The starting design is a helical minibinder of 64 residues, modelled against TusB, a sulfurtransferase complex subunit from Spirabiliibacterium.

Target sequence: MLYTFSKSYYPEDELSLILANLRVDDAVLLWQEGVMLAQTHRTLLHALQTPCYALAQDIKARNLTALFAELPIIEQIDMAELVRVSERFHPQLAL

Starting design: MMKEVARRIIERMEKYIDLNSEARFYFDLMEKILETFSEEEIENSPSAKNLIKTMQEIIEEYEQ

The binder's second helix supplies most of the interface. At one end, Ser21 through Tyr26 meet target residues Pro91 to Ala94. In the middle, Phe25, Asp28, Leu29 and Lys32 surround target Trp31. Farther along, Ile33, Thr36 and the loop residue Phe37 cover target Met79 and Val83, while Ser47 on the fourth helix hydrogen-bonds to target Glu87.

All structures and binding changes here come from a computer model's assessment of each interface, not from measurement. Each candidate is made from, and compared with, the best design so far, called the parent sequence.

Problem: Ser21 touches target Leu93 and hydrogen-bonds to the backbone of target Ala94, while Phe25 lies against target Thr4, Trp31, Ser86 and Gln92. What do Ser21→Asp and Phe25→Tyr do?

Solution: Predicted affinity decreases sharply, and the binder cannot be placed reliably. A charge beside the target backbone or a hydroxyl in a snug site could be responsible.

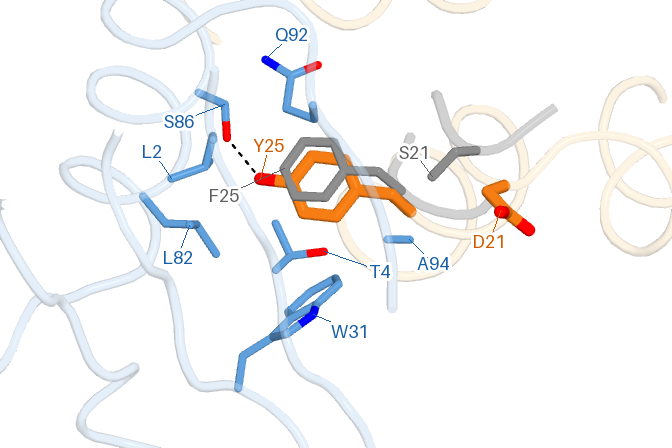
Ser21→Asp and Phe25→Tyr, with old side chains gray, new ones orange, and target residues, including Trp31, Gln92 and Ala94, blue. Only one of the repeated predictions is pictured each time, with dashes for its possible hydrogen bonds; the text counts only contacts that most of the models share.

Problem: Binder Leu29 rests on target Trp31 and Leu82, and Ser47 bonds to target Glu87. How does a candidate with Leu29→Gln and Ser47→Gly fare?

Solution: It is predicted to bind far worse, with no dependable arrangement. Glutamine may be too polar for this greasy patch, and glycine removes a hydrogen-bonding hydroxyl.

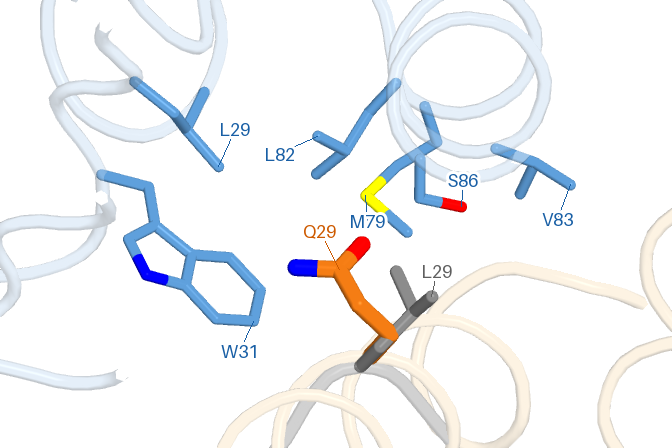
Leu29→Gln, overlaid on the parent's pose, near target Trp31, Leu82 and Val83.

Problem: Ser21 meets target Leu93 and Ala94, and Phe37 touches target Met79. What follows from Ser21→Asp with Phe37→Trp?

Solution: Predicted affinity decreases greatly, leaving the binding geometry uncertain. Asp21 is again a suspect, though tryptophan's bulk could also matter.

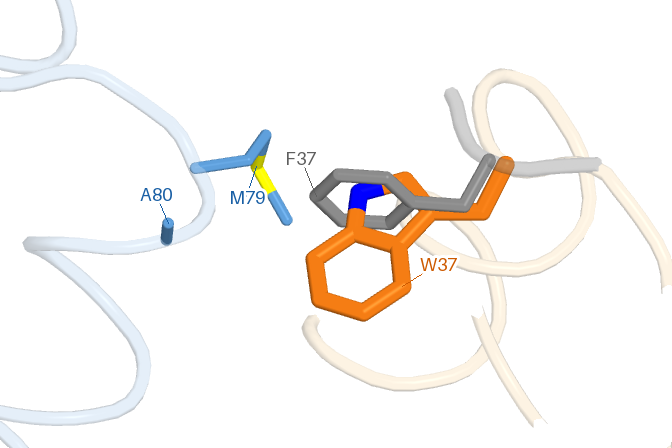
Phe37→Trp, overlaid on the parent's pose, beside target Met79 and Ala80.

Problem: Ala48, on the fourth helix, has no consistent target contact. What does Ala48→Ile do?

Solution: Predicted affinity increases, and the substitution joins the parent sequence. Ile48 just grazes target Val83, so it may extend the hydrophobic interface or improve the binder's own packing.

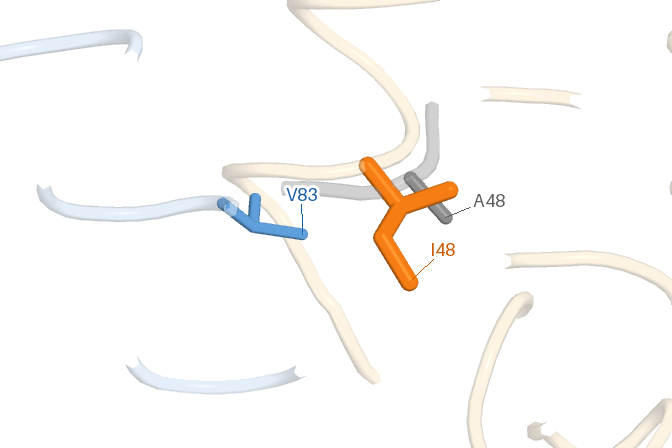
Ala48→Ile beside target Val83.

Problem: Phe25 now contacts target Leu2, Thr4, Trp31, Ser86 and Gln92. What happens with Phe25→Ala?

Solution: The candidate is predicted to bind much worse and finds no reliable position. This lone substitution suggests that the ring is an anchor, filling space that a methyl group cannot.

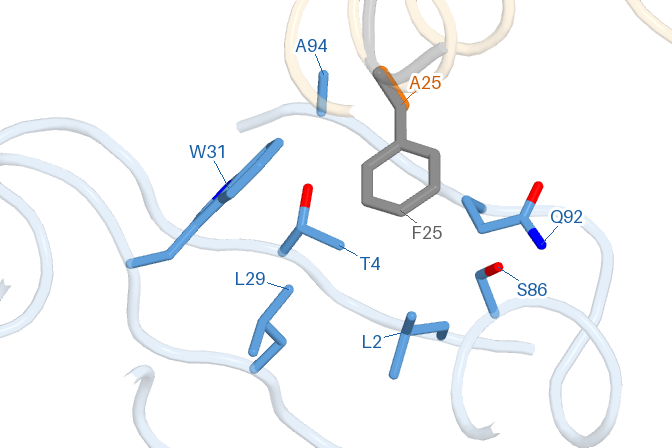
Phe25→Ala, overlaid on the parent's pose, among target Thr4, Trp31, Ser86 and Gln92.

Problem: Lys32 lies along target Trp31, Leu55 and Met79 and forms a salt bridge with target Asp58; Ser47 bonds to target Glu87. What about Lys32→Glu with Ser47→Arg?

Solution: Predicted affinity decreases. Glu32 still touches target Met79 and hydrogen-bonds to target Gln57, but the bridge is gone. Arg47 touches target Val83 and pairs with target Glu87, yet sits near the positive target Arg84. Elsewhere, Leu51 gains target Val83 and Phe25 loses target Leu2. Poorer charge matching at either substituted site is a plausible cause.

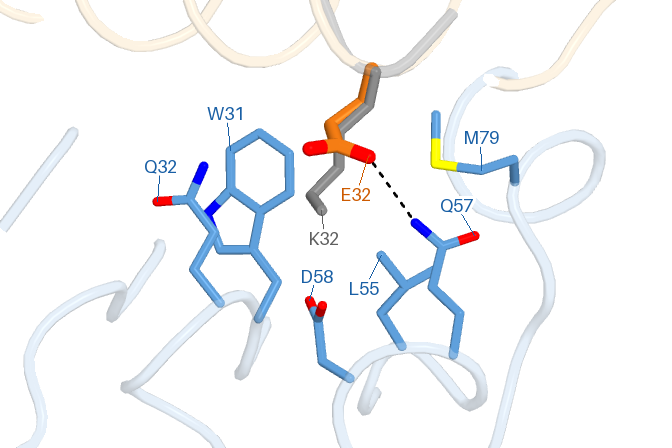
Lys32→Glu near target Gln57, Asp58 and Met79.

Problem: Ile33 contacts target Val83, and Phe37 covers target Met79 and Ala80. How do Ile33→Leu and Phe37→Val fare?

Solution: A large decrease in predicted affinity follows, with no trustworthy placement. Both positions remain hydrophobic, so size or shape probably matters at one or both.

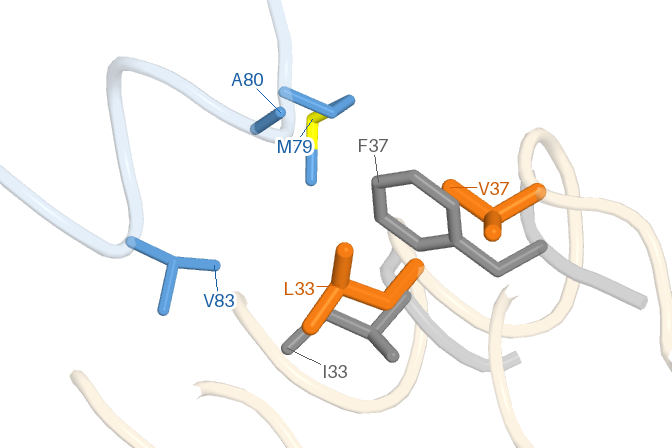
Ile33→Leu and Phe37→Val beside target Met79, Ala80 and Val83.

Problem: Arg24 leans on target Ala94. What does Arg24→Lys do?

Solution: Predicted affinity is essentially unchanged, and the parent sequence keeps arginine. Lysine makes the same contact, suggesting that either long, positive side chain serves.

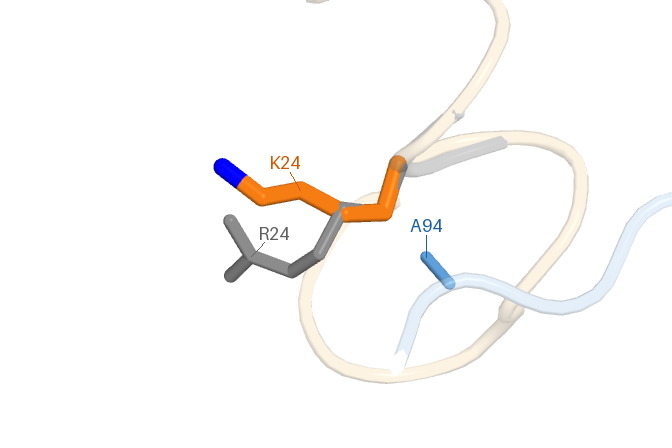
Arg24→Lys beside target Ala94.

Problem: Glu35, on the second helix, makes no lasting contact with the target. What comes of Glu35→Ala?

Solution: The candidate is predicted to bind better and becomes the parent sequence. Ala35 makes no lasting contact either, so contacts do not explain the gain; alanine's preference for helices might.

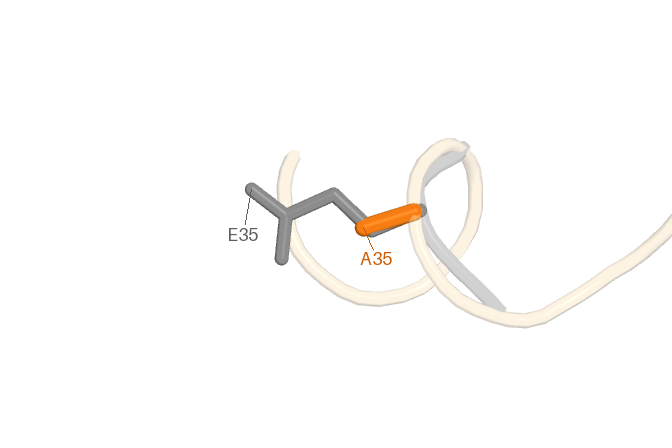
Glu35→Ala, with no target residue near enough to draw.

Problem: Glu22 touches target Pro91, and Leu51, on the fourth helix, rests against target Val83. What do Glu22→Leu and Leu51→Gly do?

Solution: Predicted affinity decreases steeply, and the model offers no convincing complex. Glycine removes a hydrophobic side chain and may loosen the helix, while leucine may suit position 22 poorly.

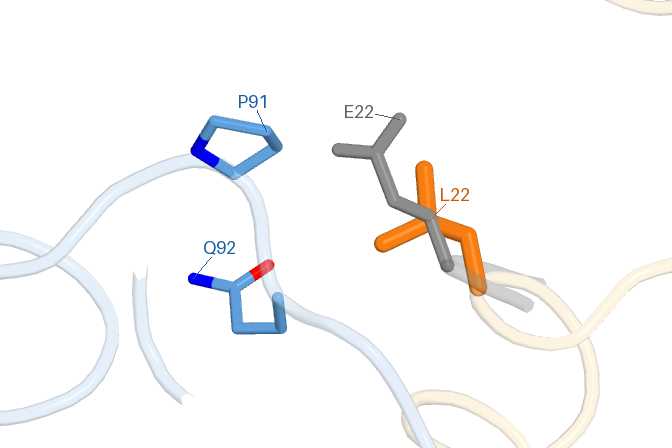
Glu22→Leu near target Pro91 and Gln92.

Problem: Ser21 sits against target Leu93 and bonds to the backbone of target Ala94. What happens with Ser21→Tyr?

Solution: This candidate is predicted to bind far worse. Tyr21 only brushes target Gln92 and Ala94, and the hydrogen bond is lost. The ring is probably too large to approach the backbone as serine does.

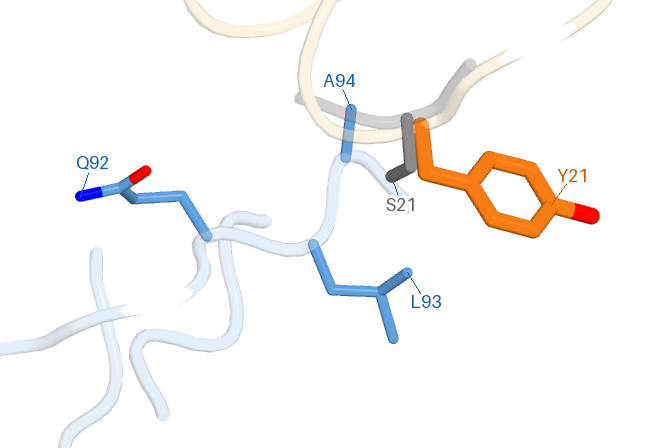
Ser21→Tyr beside target Gln92, Leu93 and Ala94.

Problem: Asp28 lies against target Trp31, and Ser47 bonds to target Glu87. How does Asp28→Glu with Ser47→Gly fare?

Solution: Predicted affinity decreases greatly. Glu28 keeps target Trp31 and adds a hydrogen bond to target Gln32, whereas Gly47 scarcely reaches target Val83 and Glu87. Both candidates with Gly47 suffer badly, which points to the lost serine without isolating it.

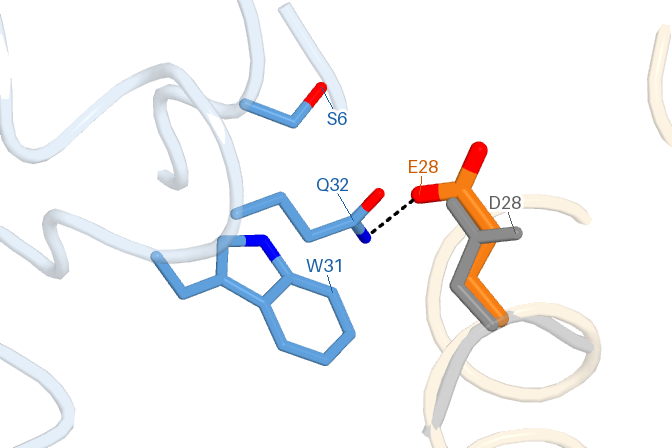
Asp28→Glu near target Ser6, Trp31 and Gln32.

Problem: Glu22 contacts target Pro91, and Leu51 contacts target Val83. What follows from Glu22→Phe and Leu51→Phe?

Solution: The result is a large decrease in predicted affinity. Phe51 retains target Val83, but Phe22 merely skims target Gln92. The hydrogen bonds from Ser21 and Ser47 disappear, as does Phe37's contact with target Ala80, suggesting that the added bulk shifts the whole binder.

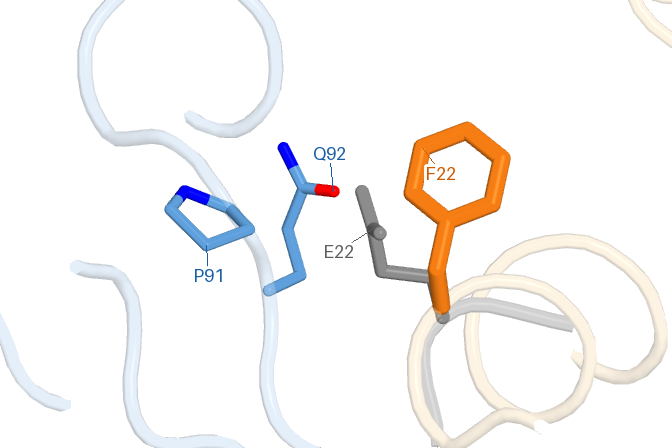
Glu22→Phe beside target Pro91 and Gln92.

Problem: Tyr26 touches and hydrogen-bonds to target Gln92. Lys32 contacts target Trp31, Leu55 and Met79 and pairs with target Asp58. What do Tyr26→Lys and Lys32→Arg do?

Solution: Predicted affinity increases, and both substitutions carry forward. Lys26 keeps the hydrogen bond, and Arg32 keeps the salt bridge and target Met79. Phe25 also reaches target Leu29, and Ile48 settles against target Val83. The binder may seat better with its polar links preserved, though neither substitution can take sole credit.

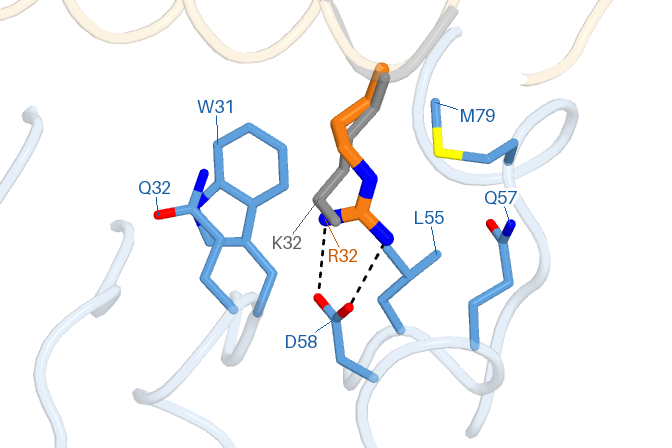
Lys32→Arg near target Trp31, Asp58 and Met79.

Problem: Phe25 sits among target Thr4, Leu29, Trp31, Ser86 and Gln92, and Thr36 touches target Met79. What about Phe25→Leu with Thr36→Arg?

Solution: The candidate is predicted to bind much worse, and its placement is unclear. As with alanine, losing the ring is a likely cause, although arginine could also crowd target Met79.

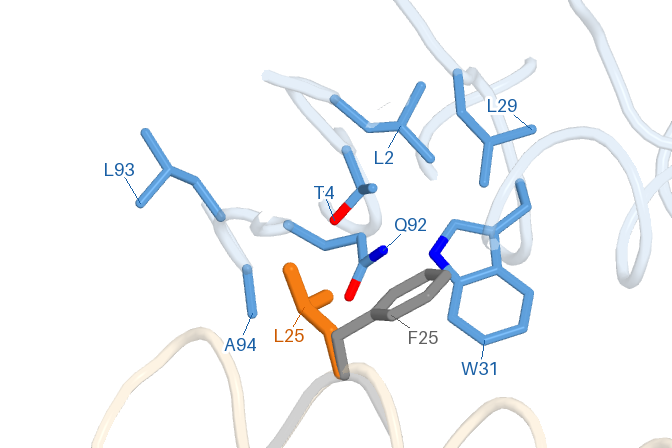
Phe25→Leu, overlaid on the parent's pose, among target Thr4, Leu29, Trp31 and Gln92.

Problem: Glu22 now only grazes target Pro91 and Gln92, while Lys26 hydrogen-bonds to target Gln92. How do Glu22→Val and Lys26→Met fare?

Solution: Predicted affinity decreases. Val22 lightly touches target Pro91 through Leu93, and Met26 brushes target Gln92 without bonding. Ser21 gains a backbone-to-backbone hydrogen bond with target Ala94 and Asn50 bonds to target Glu87, but Phe25 loses target Ser86 and binder Leu29 loses target Trp31. The area around target Gln92 seems to prefer polar partners.

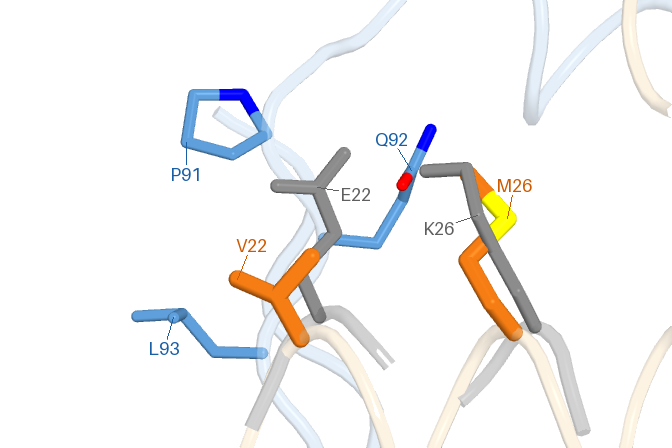
Glu22→Val and Lys26→Met near target Pro91, Gln92 and Leu93.

Problem: Binder Leu29 contacts target Trp31 and Leu82, and Arg32 engages target Asp58 and Met79. What comes of Leu29→Val and Arg32→Val?

Solution: Predicted affinity decreases sharply. The valines keep those hydrophobic contacts, but the salt bridge goes, Ile33 leaves target Val83, and Thr36 leaves target Met79. Lost charge, shorter reach and valine's poor fit in helices could all contribute.

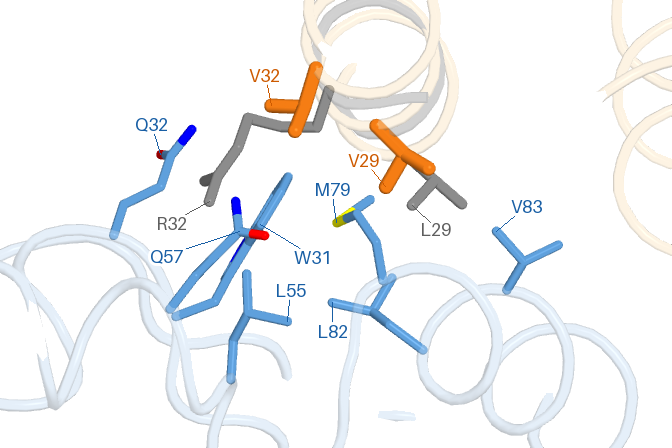
Leu29→Val and Arg32→Val near target Trp31, Met79 and Leu82.

Problem: Ala6, on the first helix, has no consistent target contact, and Glu22 skims target Pro91 and Gln92. What do Ala6→Gly and Glu22→Asn do?

Solution: The candidate is predicted to bind better, and both substitutions are kept. Asn22 rests on target Pro91 and hydrogen-bonds to the backbone of target Gln92 through both its side chain and its own backbone. Asn50 also bonds to target Glu87. Gly6 stays out of the interface, so Asn22 is the likelier cause, though it is not tested alone.

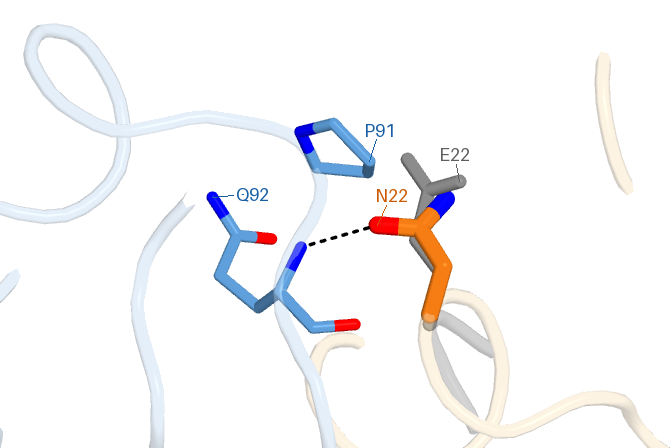
Glu22→Asn beside target Pro91 and Gln92.

This last candidate is the best overall. It carries Ala6→Gly, Glu22→Asn, Tyr26→Lys, Lys32→Arg, Glu35→Ala and Ala48→Ile, and is predicted to bind far better than the starting design, with a confidently modelled interface.

Final design: MMKEVGRRIIERMEKYIDLNSNARFKFDLMERILATFSEEEIENSPSIKNLIKTMQEIIEEYEQ

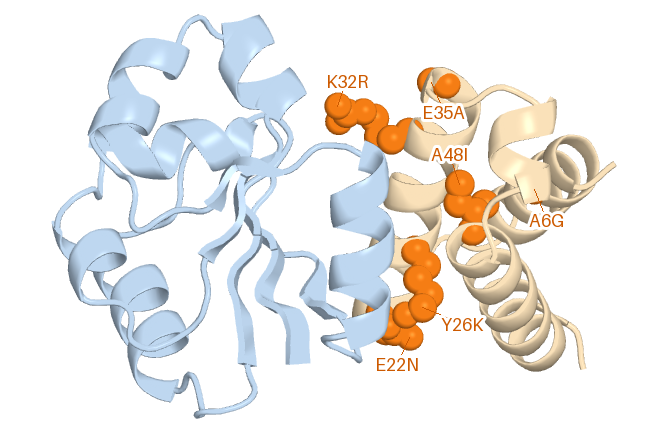
The final complex, with the target pale blue, the binder pale orange, and side chains that differ from the start as orange spheres.

For this target, the predictions favor a hydrophobic center anchored by phenylalanine at binder position 25, with Leu29 beside it against target Trp31. Ile33, Thr36, Phe37 and Ile48 extend the surface over target Met79, Ala80 and Val83, and isoleucine does better than alanine at 48.

Around that center, they favor well-placed polar groups: a small serine at 21 and asparagine at 22 for the target backbone, a hydrogen-bond donor at 26 for target Gln92, a long positive side chain at 32 for target Asp58, and Ser47 and Asn50 for target Glu87. Position 24 accepts arginine or lysine.

The clearest things to avoid, each tested alone, are stripping the ring from 25 and putting a bulky one at 21. Paired substitutions give less certain warnings against aspartate at 21, hydrophobic residues at 22, tyrosine at 25, polar or shorter residues at 29, losing the positive charge at 32, resizing 37, and glycine at 47 or 51.